The starting design is a 112-residue nanobody set against an SRPBCC domain-containing protein from a Betaproteobacteria bacterium. All structures here are computed, and each change in binding reflects a model's rating of the interface rather than a measurement.

Target sequence: MILARVFDAPRELMWKLWTEREHIGKWWGPKGFTLPGCEMDFRPGGTYRFVMRGPDGLDNPFHGVYREIVRNERIVFTAILDELPGHELLTTVTFADEGGKTKLTVRQTTPPGEAGRGQNQGWSETLARLADLAAEETKHGRRK

Starting nanobody: EVQLVESGGGLVQAGGSLRLSCVASGIDIGGSTMAWYRQPPGNERDWVATIGKRRTLYADSVKGRFTVSRDNAKNTLYLQMNSLEPEDTATYYCWDYLFAIWGQGTLVTVSS

Here is the predicted structure of the unmutated complex.
């Protein structure tokens, strides 16, 4: 899967929203989902554990490792749903400056190389929530 | 590539039954948590049922009338809908939790 979106916010803000625990819980997940569990050691080789809760009330814990971190440019991390320990996703997020805006690209694959390709409306909804948060943070910053 | 394709929708009279299918490709649904959602005309998307490795959950509005199941050999998720009511009219979507994707949807219309 590859999904790209241009955000009307600078890379540094988008990076902050992706990498700081207090922000991730505000936007992570498709419409109707929440993130009641969010633990992260954001460094190369650091681990994380999220719990995503759907509208069904079911908790979906997943965990992974930050494989690569290049500040304001790229994050590479793994994800394993606790219920599906044999399926490891590899996610690459890139942040490209576009004239003061940010082109954010999410690429997600499964080993051994068969890409999880197709329309991914869950990630599209998640990035729409991120766009809303980025817009709110920009307004807040300007007022201060 | 991961795809979900719903089918089996149609027009049915109240009290009738339908069986919806969701054929998955690019993912083995046998180990996945999957769900059915529906979107009534002009309304928000509602959760219907979830089938996981260990648990099956239903929204209160469909308990006892709807049954979610899967056939791993056909890589297909099913929703058996019995005792249909006009309020069940909606576009029905299957959802995969691993890839966070929807299918295209299949329309169910329940007439009184």
């Amino acid at each position: 899967m590859i999904l790209a979106r241009v955000f009307d916010a600078p890379r540094e803000l988008m990076w902050k929203l992706w990498t700081e625990r207090e922000h991730i819980g505000k936007w992570w997940g498709p419409k109707g989902f929440t993130l009641p569990g969010c633990e992260m050691d954001f460094r190369p080789g650091g681990t994380y554990r999220f719990v995503m809760r759907g509208p069904d009330g079911l908790d979906n814990p997943f965990h992974g490792v930050y494989r690569e971190i290049v500040r304001n440019e790229r994050i590479v991390f793994t994800a394993i749903l606790d219920e599906l320990p044999g399926h490891e996703l590899l996610t690459t997020v890139t942040f490209a400056d576009e004239g003061g805006k940010t082109k954010l690209t999410v690429r997600q694959t499964t080993p051994p190389g068969e890409a999880g390709r197709g329309q991914n409306q869950g990630w599209s909804e998640t990035l729409a929530r991120l766009a809303d948060l980025a817009a709110e943070e920009t307004k807040h910053g300007r007022r201060k | 590539e991961v795809q979900l394709v719903e089918s089996g929708g149609g027009l049915v009279q109240a009290g009738g039954s339908l069986r919806l299918s969701c054929v998955a490709s690019g993912i083995d649904i046998g180990g996945s948590t999957m769900a059915w959602y529906r979107q009534p005309p002009g309304n928000e998307r509602d959760w219907v049922a979830t089938i996981g490795k260990r648990r099956t959950l239903y929204a209160d509005s469909v308990k006892g009338r709807f049954t979610v199941s899967r056939d791993n050999a056909k890589n297909t998720l099913y929703l058996q809908m019995n005792s249909l009511e006009p309020e069940d009219t909606a576009t029905y979507y299957c959802w995969d939790y691993l890839f966070a994707i929807w299918g295209q949807g299949t329309l169910v219309t329940v007439s009184s």

Numbering is sequential along each chain, without an antibody scheme. The binder's CDR3 lies across a largely hydrophobic surface: W95 and Y97 meet target F33, L98 and F99 cover a leucine-rich patch, and the A100 backbone hydrogen-bonds to target G122 in a helix. Nearby, binder T33 and T50 hydrogen-bond to target E83 and D56, while framework E44 and R45 form salt bridges with target K31 and E125.

Each step makes replacements in the reference, the best design so far, and is compared with it.

## Step 1: T50S+L98V

T50S+L98V is expected to reduce affinity. In the reference, T50 in CDR2 hydrogen-bonds to target D56, and L98 in CDR3 nestles among target L81, L84, H87 and L89. Serine keeps the hydroxyl, but both side chains shrink and may fit more loosely. The variant cannot be placed reliably, so its contacts are unknown.

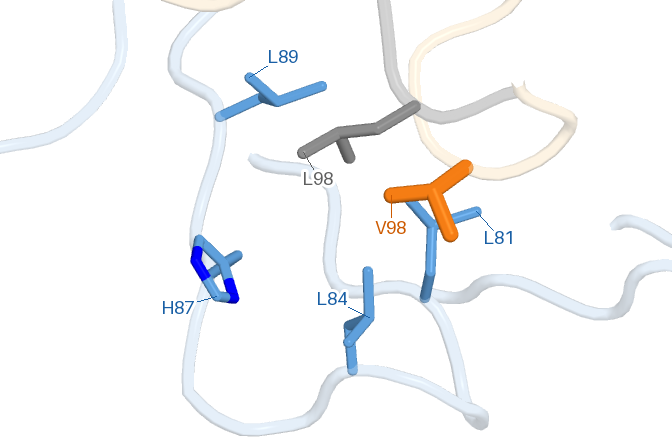
L98V beside target L81, L84, H87 and L89, with the old side chain gray, the new one orange and target residues blue. These views use one predicted model apiece and draw its polar contacts as dashes; the text follows the consensus of the predictions, so the two can differ.

## Step 2: L57M+L98I

With L57M+L98I, the nanobody is less likely to bind, by the model. L57 in CDR2 originally rests against target L58. Both replacements stay hydrophobic, yet no dependable pose emerges, suggesting that shape matters at one or both sites.

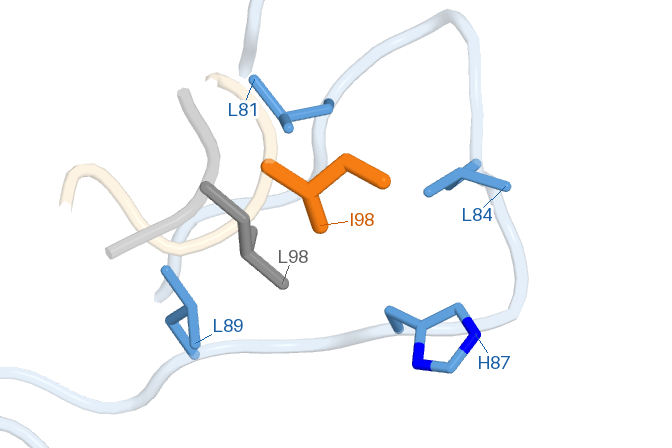
L98I beside target L81, L84, H87 and L89.

## Step 3: S32A+A100F

S32A+A100F leaves predicted binding about the same, and the reference stays. Position 32 in CDR1 only grazes the target with either residue. F100 reaches target M52, but the backbone hydrogen bond to G122 disappears, so gain and loss may cancel.

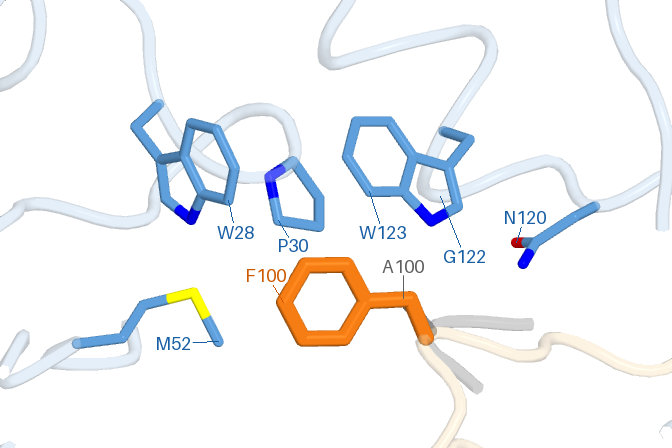
A100F near target P30, M52, G122 and W123.

## Step 4: R55K+F99Y

R55K+F99Y is predicted to boost binding and becomes the reference. Position 55 in CDR2 has no lasting target contact before or after. Y99 keeps phenylalanine's contact with target L89 and its backbone hydrogen bond to N120, but leaves T110. Binder K53 gains a hydrogen bond to the target E83 backbone, while L57 loosens from L58. These shifts do not clearly explain the gain.

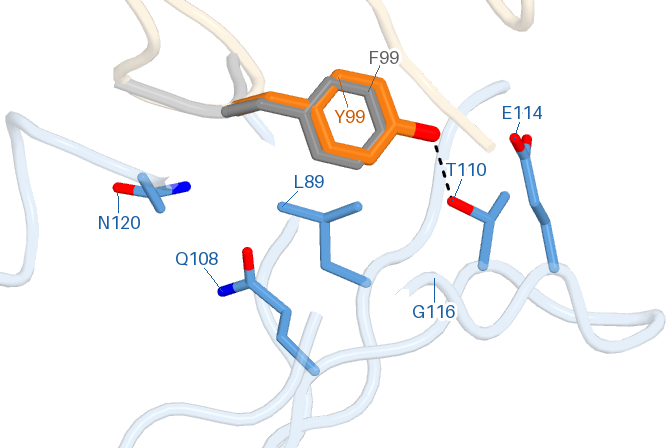
F99Y near target L89, T110 and N120.

## Step 5: T33V+L57G

T33V+L57G is expected to reduce affinity sharply. In the reference, T33 in CDR1 lightly contacts target L58 and E83, and L57 brushes D56 and L58. Valine removes a hydroxyl near an acidic group, and glycine removes a side chain and frees the backbone. Either could account for the uncertain pose.

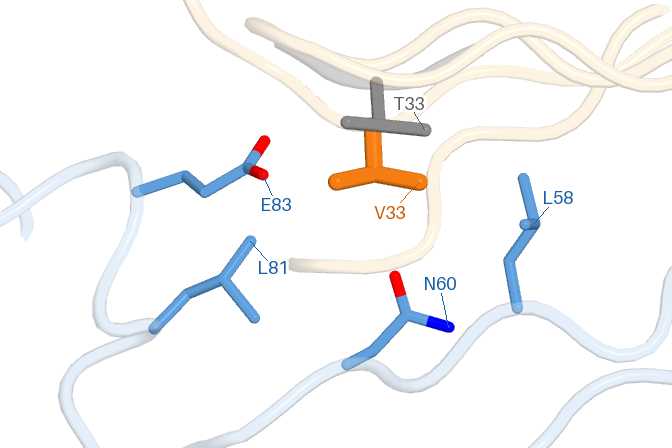
T33V near target L58, N60 and E83.

## Step 6: T50E+Y99L

The model makes T50E+Y99L far less likely to bind and finds no convincing pose. Glutamate replaces a hydrogen-bond partner of target D56 with a like charge, which probably repels it. Leucine also removes the aromatic ring that lay against target L89.

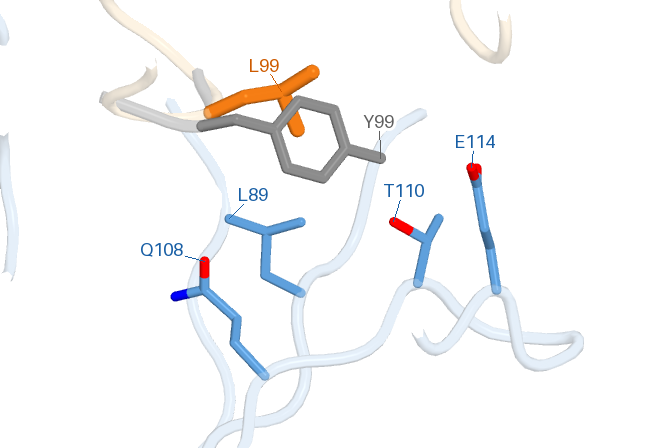
Y99L near target L89, Q108 and T110, with the variant laid onto the earlier design's pose.

## Step 7: L98F+A100D

L98F+A100D is predicted to diminish binding greatly. No trustworthy pose remains. Phenylalanine may crowd the target patch that holds L98, while aspartate could bury a charge beside the backbone hydrogen bond to target G122.

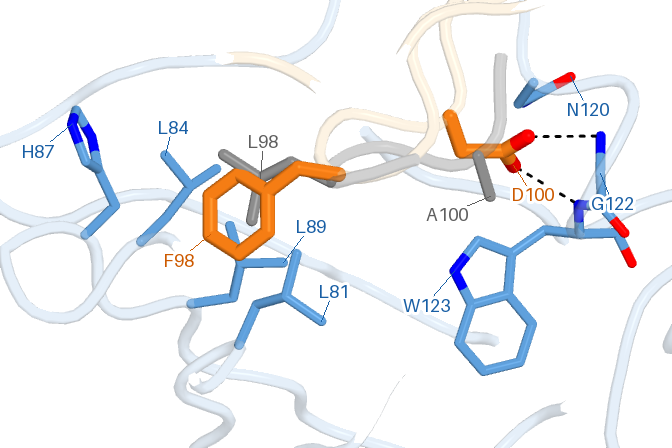
L98F+A100D near target L81, L84, L89, G122 and W123.

## Step 8: L98I+Y99F

For L98I+Y99F, the model expects reduced affinity. I98 still meets target L81, L84 and L89 but loses H87, perhaps because it branches closer to the backbone. F99 keeps target L89 and the N120 backbone hydrogen bond, and regains T110. The loss could come from isoleucine's shape, tyrosine's missing hydroxyl or both.

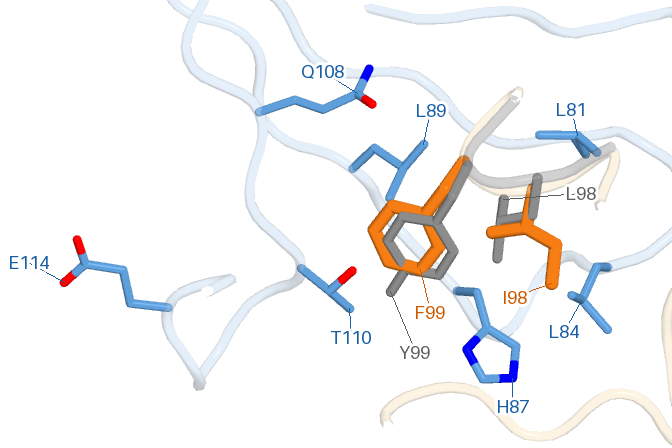
L98I+Y99F near target L81, L84, H87, L89 and T110.

## Step 9: T33I+T50I

T33I+T50I makes the nanobody much less likely to bind, by the model, with no reliable placement. Both threonines give way to larger, nonpolar side chains near target E83 and D56. Position 50 can no longer donate its hydrogen bond to D56, plausibly leaving that charge without a partner.

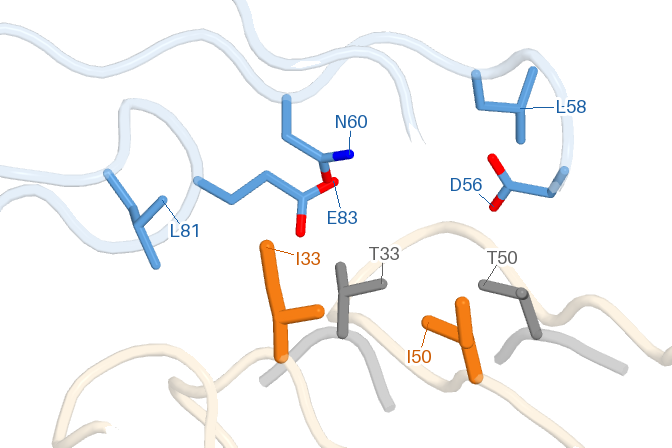
T33I+T50I near target D56, L58 and E83.

## Step 10: G31M+L57M

G31M+L57M is predicted to diminish binding. G31 in CDR1 only skims target L84, and L57 skims D56 and L58. Longer hydrophobic chains might extend such contacts, but the pose becomes uncertain, and the old contacts do not reveal why.

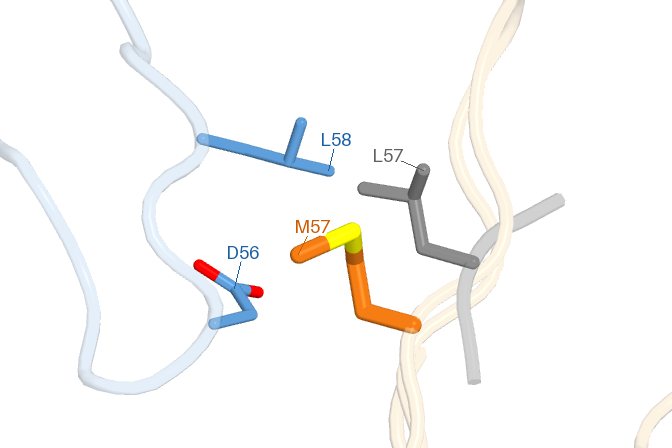
L57M beside target D56 and L58.

## Step 11: T33S+Y99R

A large reduction in affinity is expected from T33S+Y99R. Serine keeps a hydroxyl near target E83 but drops a methyl group. Arginine puts a flexible, charged chain where a ring covered target L89, a likely mismatch, although the variant's placement is too doubtful to confirm this.

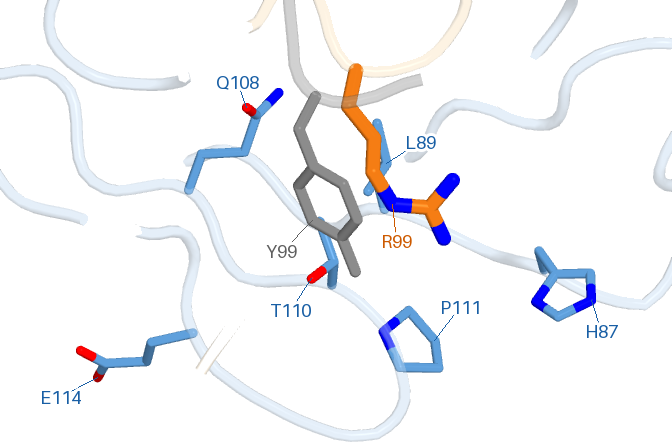
Y99R near target H87, L89, T110 and E114.

## Step 12: Y97L+A100F

Y97L+A100F is expected to enhance affinity and is carried forward. L97 gives up tyrosine's hydrogen bond to target D56, keeps F33 and N60, and adds L81. F100 now contacts target P30, M52, G122 and W123 while preserving the G122 backbone hydrogen bond. Since A100F brought no net gain alongside S32A, the smaller residue at 97 may help CDR3 accommodate the ring, though the reference has also changed since then.

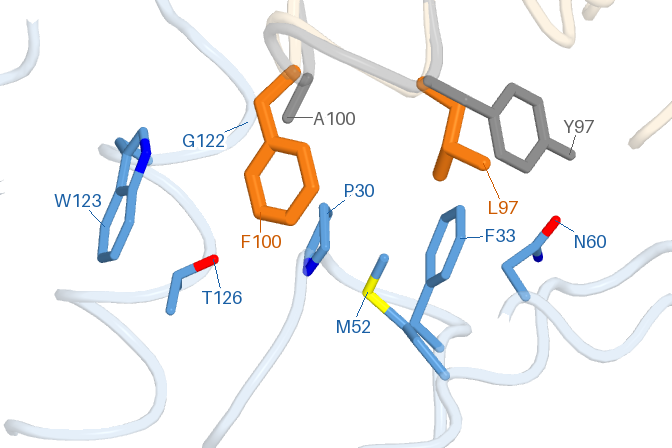
Y97L+A100F near target P30, F33, M52, N60, G122 and W123.

## Step 13: L97M+Y99S

L97M+Y99S is predicted to diminish binding steeply. M97 trades target L81 for M52. S99 makes a backbone hydrogen bond to N120 but gives up tyrosine's packing against L89 and T110, and neighboring L98 loses target L84 and H87. New contacts, including binder T33 with target N60, evidently do not compensate. The ring at 99 may help seat this part of CDR3.

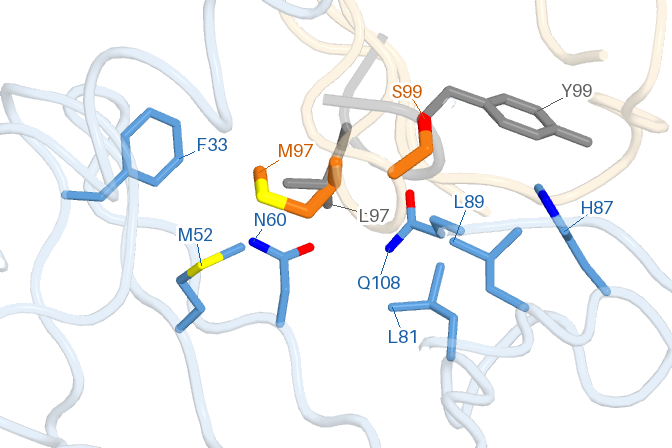
L97M+Y99S near target F33, M52, L81 and L89.

## Step 14: G31E+F100L

G31E+F100L is more likely to bind, by the model, and becomes the reference. E31, like glycine, only brushes target L84. L100 keeps target P30, M52 and the G122 backbone hydrogen bond, but no longer packs against G122 or W123, and L97 leaves L81. Framework R45 and W102 gain hydrogen bonds to the target K31 backbone and Q121, and W102 meets G122. The smaller leucine may let the framework settle closer.

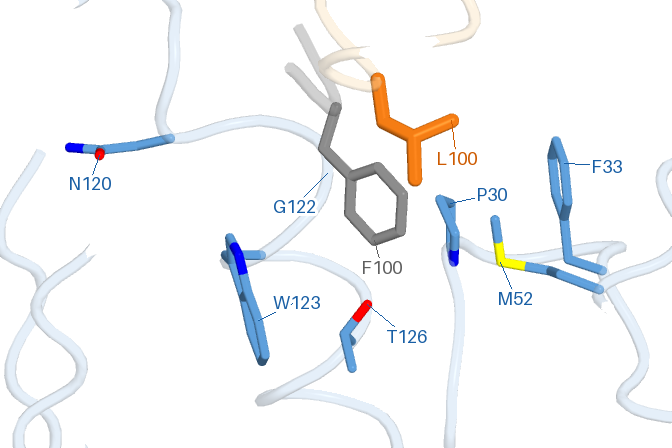
F100L near target P30, M52, G122 and W123.

## Step 15: M34L+L100F

Affinity is expected to fall with M34L+L100F. Position 34 in CDR1 stays out of regular contact with the target. F100 recovers its packing against target G122 and W123, and binder K53 and L97 gain contacts. However, the new R45 and W102 hydrogen bonds vanish, and I101 leaves target Q119. This supports leucine at 100, although M34L could contribute indirectly.

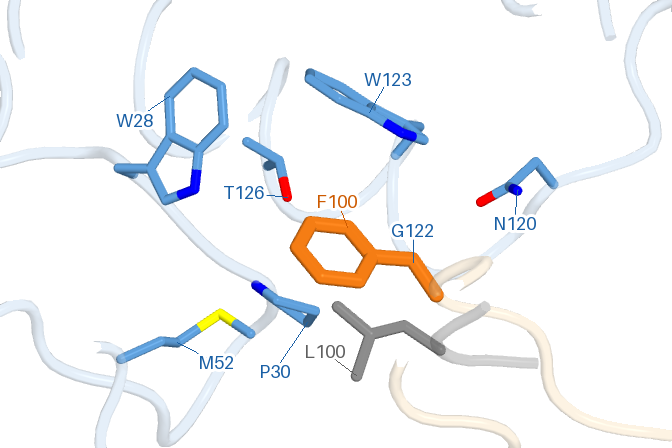
L100F near target P30, M52, G122 and W123.

## Step 16: G52K+K53P

Predicted binding is essentially unchanged by G52K+K53P, so neither CDR2 replacement is kept. Where glycine made no contact, K52 lies against target L58, hydrogen-bonds to N60 and forms a salt bridge with E83. P53 loses lysine's faint E83 contact. Binder T33 and L97 gain contacts, but L100 leaves target M52, possibly offsetting them.

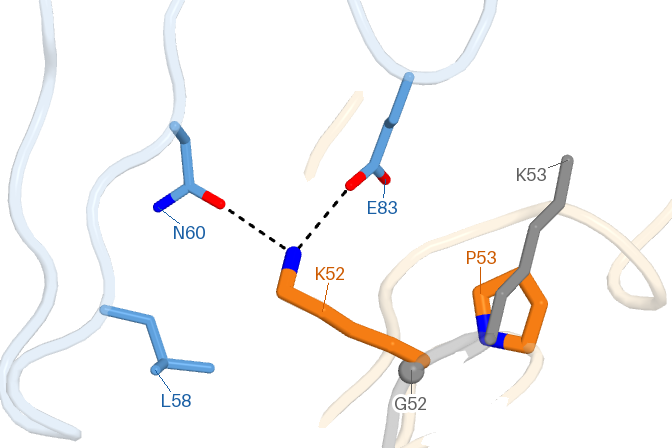
G52K+K53P near target L58, N60 and E83.

## Step 17: S32A+G52K

S32A+G52K has no appreciable effect on expected affinity, and the reference stands. A32 just reaches target E83 and L84. K52 repeats its contacts and adds a hydrogen bond to the target D59 backbone, while L97 and Y99 also gain contacts. Meanwhile binder R45, L100 and I101 lose their links to target K31, M52 and Q119, so the interface appears to shift without improving.

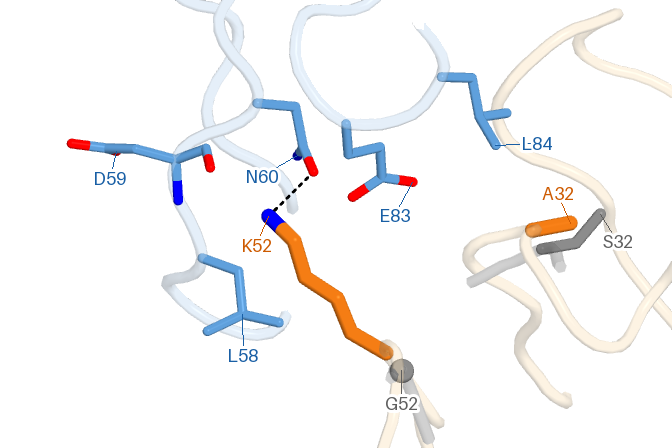
S32A+G52K near target L58, D59, N60 and E83.

## What the predictions favor

The best design comes from step 14 and carries G31E+R55K+Y97L+F99Y+A100L. It is predicted to bind far better than the start, with a confidently modelled interface.

Final nanobody: EVQLVESGGGLVQAGGSLRLSCVASGIDIGESTMAWYRQPPGNERDWVATIGKRKTLYADSVKGRFTVSRDNAKNTLYLQMNSLEPEDTATYYCWDLLYLIWGQGTLVTVSS

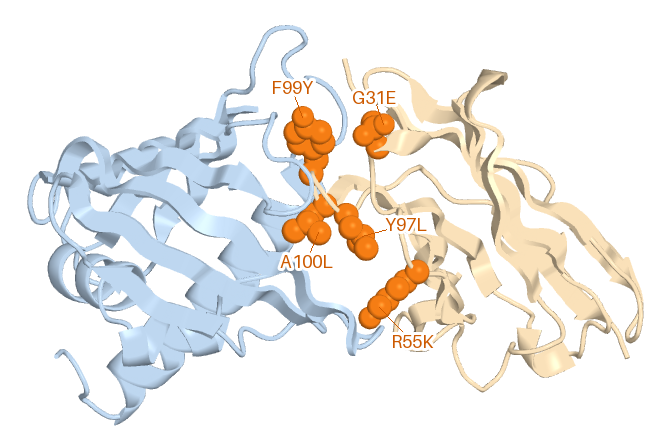
The final complex, with the target pale blue, the binder pale orange and side chains that differ from the start as orange spheres.

Because every step pairs replacements, individual preferences remain inferences. The predictions favor a closely fitted, hydrophobic CDR3: leucine at 98 against target L81 and L84, an aromatic ring at 99 against L89 and T110, and leucine at 100 against P30 and M52, with its backbone bonded to G122. Leucine also suits 97, and W95 covers target F33.

Around this core, the favored binder keeps threonines at 33 and 50 for target E83 and D56, and L57 against target L58. Its framework supplies aromatic Y37 and W47 at target P55, charged E44 and R45 for K31 and E125, and W102 along the helix at Q121.

The predictions argue against reshaping L98, removing the ring at 99, replacing L57 or either threonine, and placing acidic residues at 50 or 100. Extra contacts, such as those of lysine at 52 or phenylalanine at 100, bring no predicted advantage when others are lost in exchange.